# Pairing a minibinder with a strand of an Absicoccus DUF4430 protein

An exposed β-strand offers backbone hydrogen bonds that almost any other strand could satisfy. A binder has to hold its own strand in register while finding side chains that suit the surroundings, here a mixture of small hydrophobic residues, threonines and polar loops. That was the problem posed by this DUF4430 domain-containing protein from Absicoccus, whose sequence may represent one domain of the full protein. Every structure and binding outcome below comes from computation, not measurement.

Target sequence: MLNAKAESTAYKVITQDDIDVQTATVTNNGITIKLWKSGHVVNANIRQSGTVSKSGYNSGLATIPEGFRPIEQQLIYYTGIAGSSANGNGKWYIDTDGSVGDFSNTTGSIERNASATWITN

Starting 64-residue minibinder: DDVDLIPNTTVDLTRKNGQLRIEREEDGTVWVYFKDKDGNVKEVKLYKDLSEDQKKFVREFLKQ

Structure prediction before any mutation:
């Protein structure tokens, strides 16, 4: 028998390896990305604090580790929060090579949070 | 080095075969924290000071 997954049965035996969750936490300055992977599915929680100094696109905020990278670019939209009020809109983009950047339509000190789910290899 | 981290970044990884923490400082210096199965740090080394066997382990660990 090659392993515990017996081909002679009508069902597949599920082992600990089939259900184990891999994790990663990426921290850079004001951004924190928490990742949970089971199989090919990754759940992400992203938060970012601090000042947006200019509106528009910014690159190089973080890099997602191999094994957690999406098979297709992800766009993760957020509303910025300044104190108790909404201030601007934006998105994180996560590319297939793990690069993380954002776009913001406003400036200033804002809190940004979002969750996302994507497929990885 | 072959560690794909931007400066001032810490990555804590839990994979099926173990756990590692990798940190790149502002100046580009890379630290590797080797952990036991319970997540306790057992050894901390600069990436550049790792043996070739340790570098191979880290590379293979990161490619999962």
């Amino acid at each position: 028998m090659l392993n515990a997954k017996a081909e002679s049965t009508a069902y597949k035996v599920i082992t600990q390896d089939d259900i184990d969750v891999q994790t990663a936490t990426v921290t850079n300055n004001g951004i924190t990305i928490k990742l949970w992977k089971s199989g090919h599915v990754v759940n992400a929680n992203i938060r970012q604090s601090g000042t947006v100094s200019k509106s528009g696109y910014n690159s190089g905020l973080a890099t997602i580790p191999e094994g957690f990278r999406p098979i297709e670019q992800q766009l993760i939209y957020y509303t910025g929060i300044a104190g108790s009020s909404a201030n601007g809109n934006g998105k994180w983009y996560i590319d297939t090579d793990g690069s993380v950047g954002d776009f913001s339509n406003t400036t200033g000190s804002i809190e940004r949070n979002a969750s996302a789910t994507w497929i990885t290899n | 080095d072959d560690v794909d981290l931007i400066p001032n970044t810490t990555v804590d990884l839990t994979r099926k075969n173990g756990q590692l923490r990798i940190e790149r400082e502002e100046d580009g210096t890379v630290w590797v924290y080797f952990k036991d199965k319970d997540g306790n740090v057992k050894e901390v080394k600069l990436y550049k000071d790792l043996s070739e066997d340790q570098k191979k382990f880290v590379r293979e660990f990161l490619k999962q």

In the starting model, binder T10, D12 and T14 paired backbone to backbone with target T27, T25 and T23. Between them, binder V11 rested on target V26, and binder L13 on target A24 and P65. A script chose the mutations, all in the binder, and each mutant was compared with the parent sequence, meaning the best design up to that point.

## V11Y, L13M, T14I and K42L

This mutant came out ahead of the starting design in the prediction and became the parent sequence. Binder Y11 kept valine's contact with target V26, extended to P65 and hydrogen-bonded to the backbone of T63. Binder M13 retained leucine's packing on target A24 and P65 and also reached F68. Binder I14 still paired with target T23 but gave up threonine's additional hydrogen bond, while position 42 made no steady contact before or after.

Elsewhere, binder D4 lost its salt bridge to target R69, and binder I6 and P7 lost their contacts with target N28. Fuller coverage of the hydrophobic patch plausibly outweighed these losses, although no mutation was isolated.

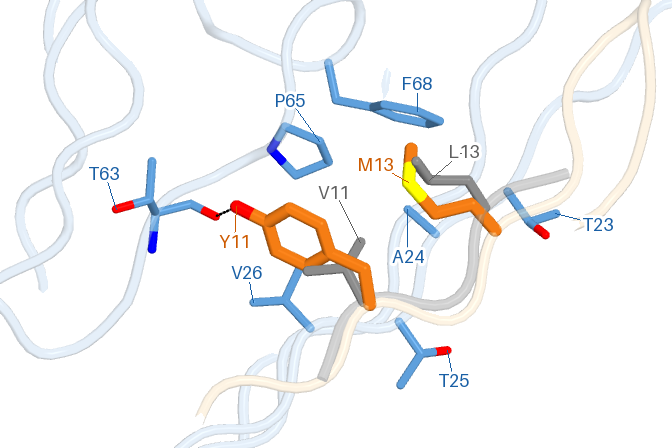
Binder L13M and V11Y near target A24, V26, T63, P65 and F68, with old side chains gray, new ones orange and target residues blue. Throughout, dashed lines are the polar contacts of just the one model drawn; a bond that most other predictions lack is treated as absent in the text.

## I14F, L62M, K63L and Q64L

Predicted binding was sharply reduced, and the parent sequence was kept. Binder I14 had paired with target T23, whereas binder residues 62 to 64, at the end of the helix and just beyond it, had only grazed the target around E66. The mutant could not be placed reliably, so its new contacts were unknown. Either the bulky ring on the strand or the more hydrophobic tail could have been responsible.

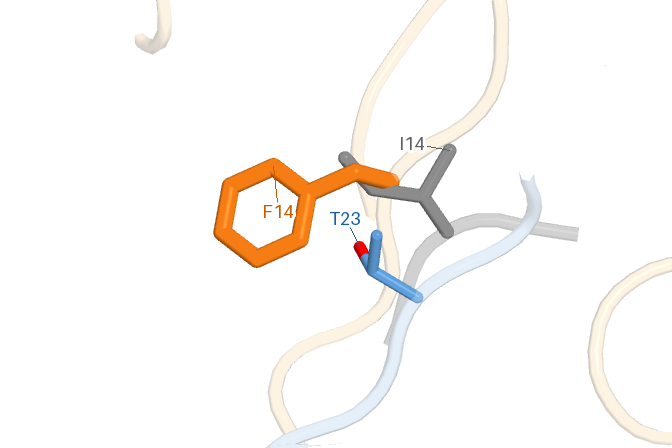
Binder I14F beside target T23.

## D4P

Proline at position 4 was predicted to strengthen binding, and it was carried forward. Neither the parent's aspartate nor the proline made steady contact with the target, though binder T9 gained a hydrogen bond to target N28. Proline restricts backbone motion and may have steadied the loop leading into the strand, an indirect effect that the contacts could not confirm.

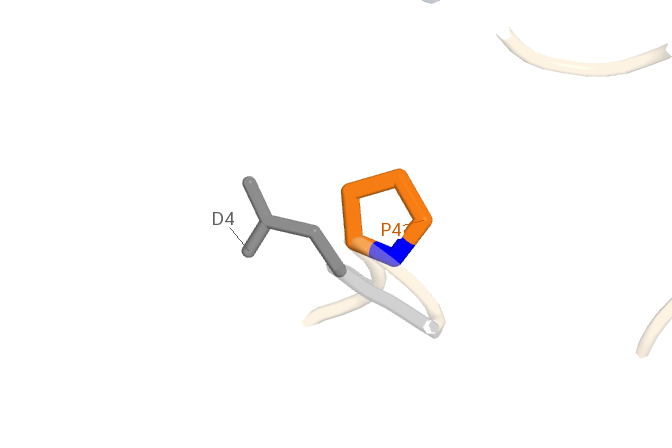
Binder D4P, with no target residue close enough to be drawn.

## N8R, Y11F, R15Y and K16E

By the model, this mutant was far less likely to bind, and it was dropped. No dependable complex emerged. Binder N8 had lain lightly against target T27 to N29. Y11F removed the hydroxyl available to bond with the target T63 backbone, and R15Y replaced a donor to the target E66 backbone. K16E reversed the charge of a residue that had packed on target Q22 and bonded to the D17 backbone. These effects could not be separated.

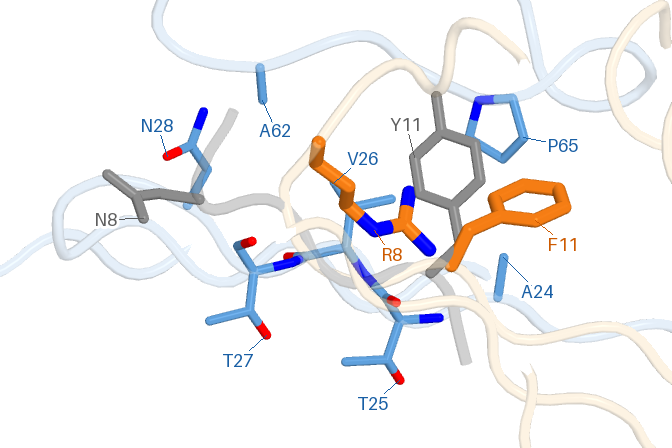
Binder N8R and Y11F, overlaid on the parent's pose, near target V26, T27, N28 and P65.

## I14A

Alanine here put the mutant far behind in the prediction, so isoleucine stayed. Binder I14 had paired with target T23 through backbone atoms that alanine also has, yet the model no longer settled on a binding position. Isoleucine and the original threonine are both β-branched and favor extended strands, so the side chain may have served to hold the backbone in shape.

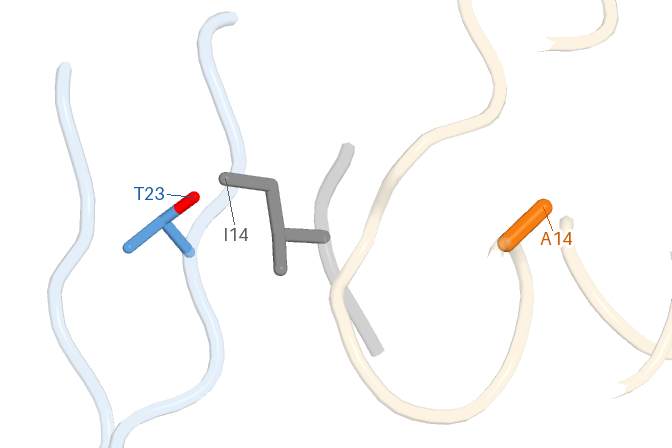
Binder I14A, overlaid on the parent's pose, beside target T23.

## T10A, D12E, M13I and R15K

These mutations were predicted to weaken binding severely, and none was retained. Binder T10 and D12 had paired with target T27 and T25, binder M13 had covered target A24, P65 and F68, and binder R15 had bonded to the target E66 backbone. The mutant's placement was too uncertain to show what survived. Although mostly conservative, the substitutions changed side-chain length or branching along much of the strand.

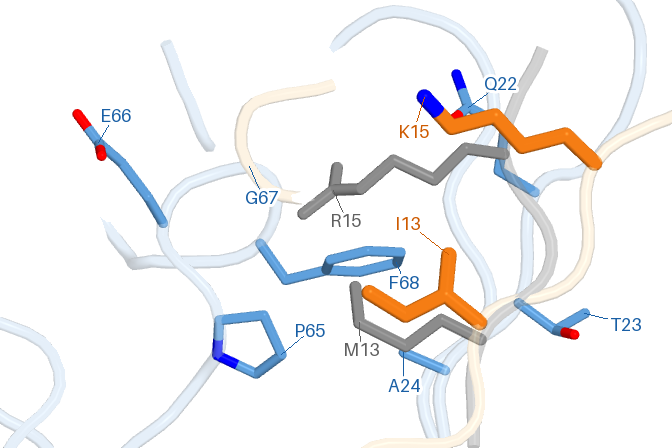
Binder M13I and R15K near target Q22, A24, P65, E66 and F68.

## M13Q and K63Y

The pair was expected to make a much weaker binder and was set aside. No trustworthy arrangement replaced the packing of binder M13 on target A24, P65 and F68. Glutamine is similar in length to methionine, but its polar amide is costly to bury against such residues. That seemed the likelier cause, since binder K63 had only brushed target E66, but neither mutation was tried alone.

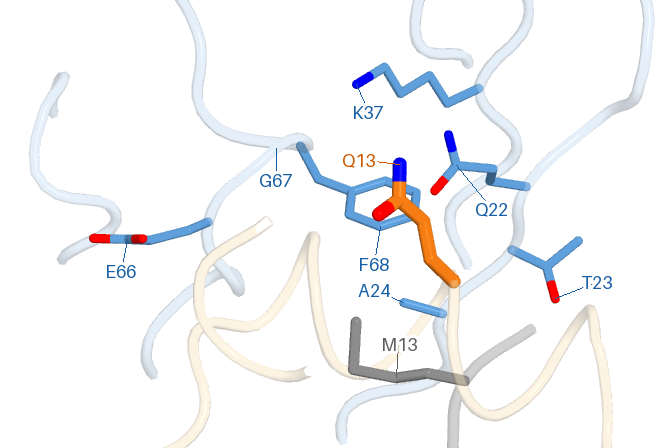
Binder M13Q, overlaid on the parent's pose, near target A24, E66 and F68.

## D12T

Predicted binding fell steeply with this single mutation, leaving the parent sequence in place. The backbone pairing of binder D12 with target T25 gave way to an uncertain placement. Threonine normally suits strands, so strand preference was a poor explanation. Aspartate's charge or shape may have mattered in a way that the contacts did not reveal.

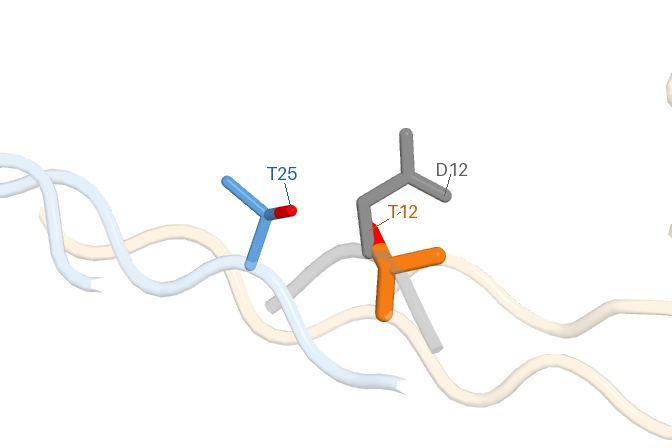
Binder D12T, overlaid on the parent's pose, beside target T25.

## Y11V, D12E, K16L and K63G

This combination finished well behind in the prediction and was discarded, having produced no reliable complex. Valine lacked the reach of binder Y11 toward target T63 and P65, though it had been compatible with pairing in the starting design. D12E lengthened the side chain opposite target T25, and K16L removed a donor to the target D17 backbone. K63G put a poor helix former near target E66. Any of these might have contributed.

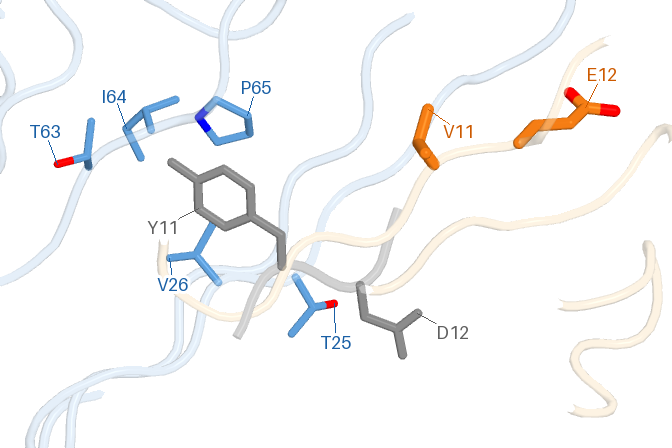
Binder Y11V and D12E, overlaid on the parent's pose, near target T25, V26, T63 and P65.

## Y11L, I14M, L62K and K63R

The model made this mutant much less likely to bind, and the parent sequence stood. Its position on the target was unresolved. Leucine could not reproduce the hydrogen bond from binder Y11 to target T63, and methionine removed the β-branch opposite target T23. Binder L62 and K63 had made only glancing contact with target E66, but changing them could also have affected the binder's fold.

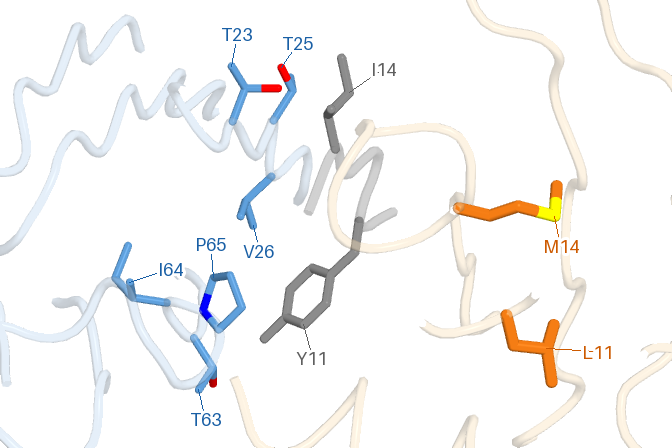
Binder Y11L and I14M, overlaid on the parent's pose, near target T23, V26, T63 and P65.

## D12N

Asparagine was predicted to weaken binding greatly and was not adopted. The pairing of binder residue 12 with target T25 could no longer be modelled with confidence. Asparagine nearly matches aspartate in shape but is neutral, which suggested a role for the carboxylate. Charge alone was not shown to suffice, since both mutants containing D12E had also fared badly alongside other changes.

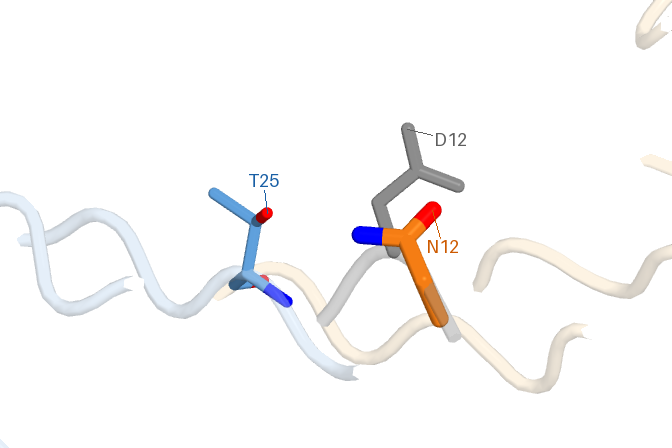
Binder D12N, overlaid on the parent's pose, beside target T25.

## N8R

On its own, N8R was expected to give a far weaker binder, so asparagine remained. Binder N8, at the start of the strand, had only skimmed target T27, N28 and N29, and that light contact did not explain why the mutant lacked a credible placement. Arginine may have been too large, or less suited to the backbone shape there. This mutation could have accounted for the earlier N8R combination without implicating its companions.

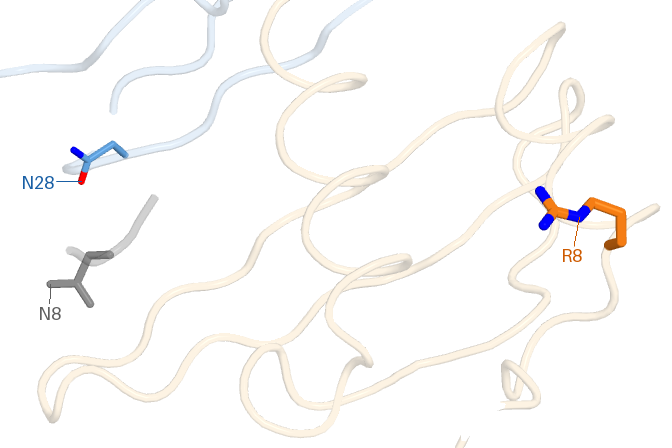
Binder N8R, overlaid on the parent's pose, beside target N28.

## P4D, Y11V, M13L and I14T

Predicted binding was reduced, though less drastically, and these reversions were not kept. The mutant, equivalent to the starting design plus K42L, still formed a defined complex. Binder D4 regained its salt bridge to target R69, and binder T14 its additional hydrogen bond to target T23. Binder R15 added contacts with target Q22, and binder K16 packed on target D17.

However, binder V11 lost tyrosine's contacts with target T63 and P65, and binder L13 no longer reached target F68. The restored polar contacts apparently did not make up for the combined loss of coverage and the loop proline.

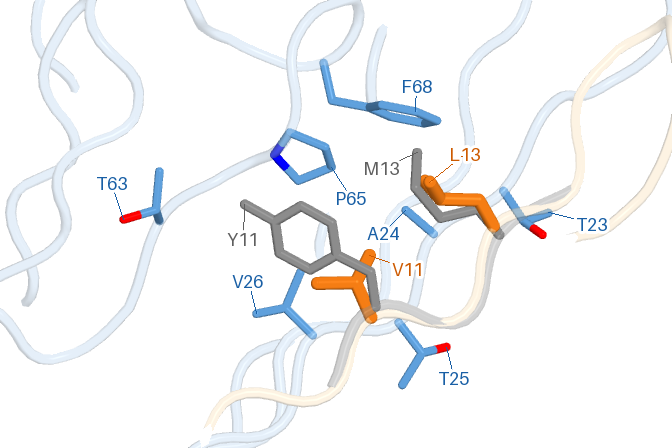
Binder M13L and Y11V near target A24, V26, T63, P65 and F68.

## I6R, Y11K, D12N and L62F

This mutant fell far behind in the prediction and was not carried forward. No clear binding position was found, as with D12N alone, so the other mutations could not be judged. Y11K put a charge where the binder's ring had covered target V26 and P65. Binder I6 had been only loosely near target N28 and G60 to T63, and binder L62 near target E66.

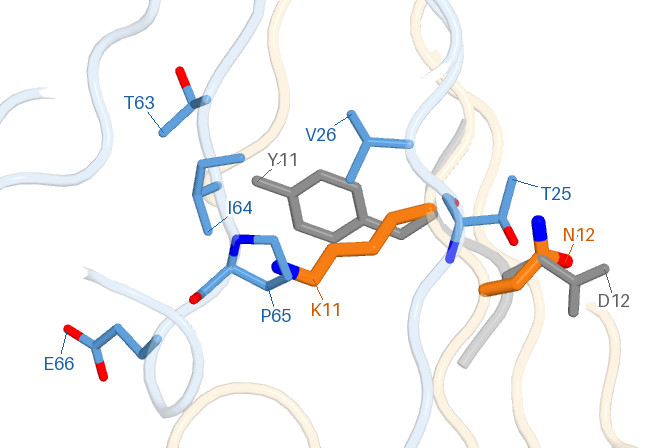
Binder Y11K and D12N, overlaid on the parent's pose, near target T25, V26, T63 and P65.

## Y11S and R15Y

A large drop in predicted binding followed, and the parent sequence was unchanged. The model offered no dependable new contacts. Serine kept a hydroxyl but was probably too short to cover target V26 and P65 or reach T63 as binder Y11 had. R15Y also removed the arginine that had bonded to the target E66 backbone, so the cause remained ambiguous.

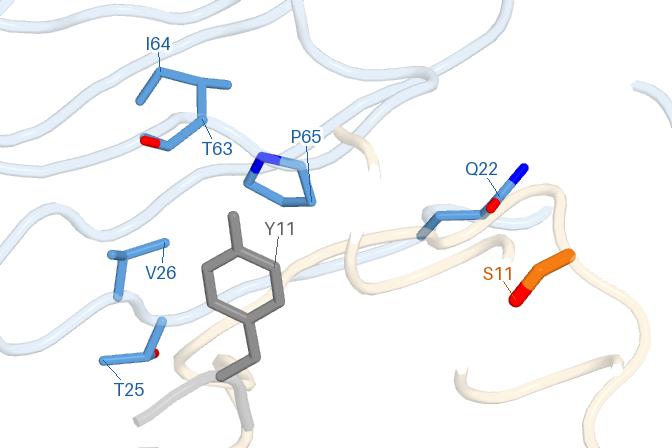
Binder Y11S, overlaid on the parent's pose, near target V26, T63 and P65.

## I6M and K16R

Predicted binding improved, and this mutant became the parent sequence. In the loop before the strand, binder M6 packed on target A62, which isoleucine had only brushed. In the loop after it, binder R16 kept lysine's packing on target Q22 but lost the hydrogen bond to the D17 backbone. Methionine's longer, flexible side chain offered a plausible explanation, although the two mutations were not separated.

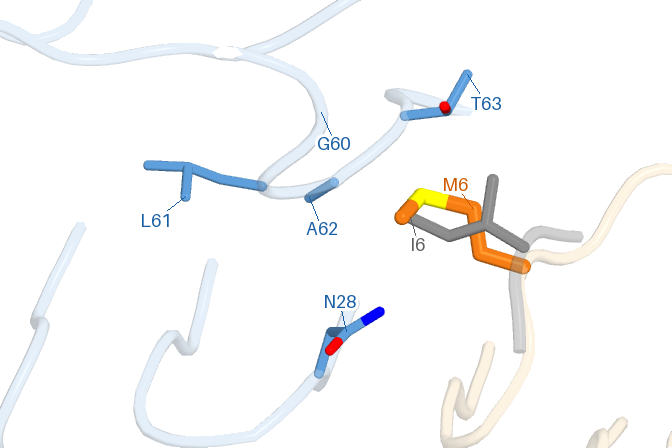
Binder I6M near target N28, L61, A62 and T63.

## The resulting design and what the target favors

The best design combined D4P, I6M, V11Y, L13M, T14I, K16R and K42L. It had a confidently modelled interface and was expected to be a much stronger binder than the starting design.

Final sequence: DDVPLMPNTTYDMIRRNGQLRIEREEDGTVWVYFKDKDGNVLEVKLYKDLSEDQKKFVREFLKQ

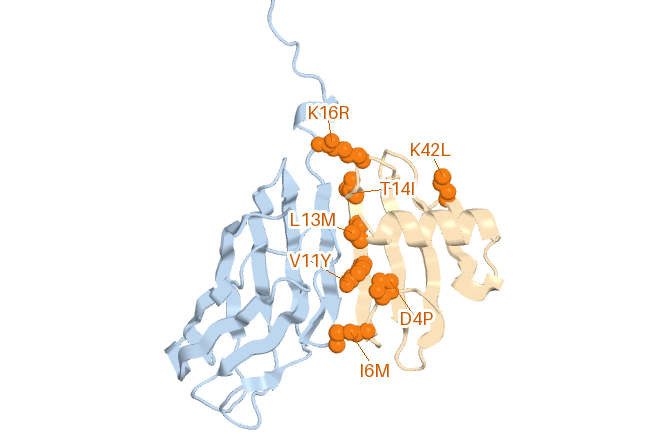
The whole final complex, with the target pale blue, the binder pale orange and side chains that differ from the start shown as orange spheres.

The predictions favored a strand pairing binder positions 10, 12 and 14 with target T27, T25 and T23. They preferred aspartate at 12 and a β-branched residue at 14, with threonine retained at 10. Between these, long, largely hydrophobic side chains did best as a pair: binder Y11 over target V26 and P65, bonding to the T63 backbone, and binder M13 over target A24, P65 and F68.

Before the strand, the favored binder had proline at 4, methionine at 6 against target A62, and P7 and T9 bonding to target N28, with asparagine kept at 8. At the other end, binder R15 bonded to the target E66 backbone and binder R16 packed on target Q22.

The clearest mutations to avoid were N8R, D12T, D12N and I14A, each of which sharply reduced predicted binding on its own. Small or charged residues at binder position 11 and a polar residue at 13 also looked unfavorable, though only in combinations. Overall, the predictions favored preserving the paired strand and covering the hydrophobic patch beside it, even at the cost of some peripheral polar contacts.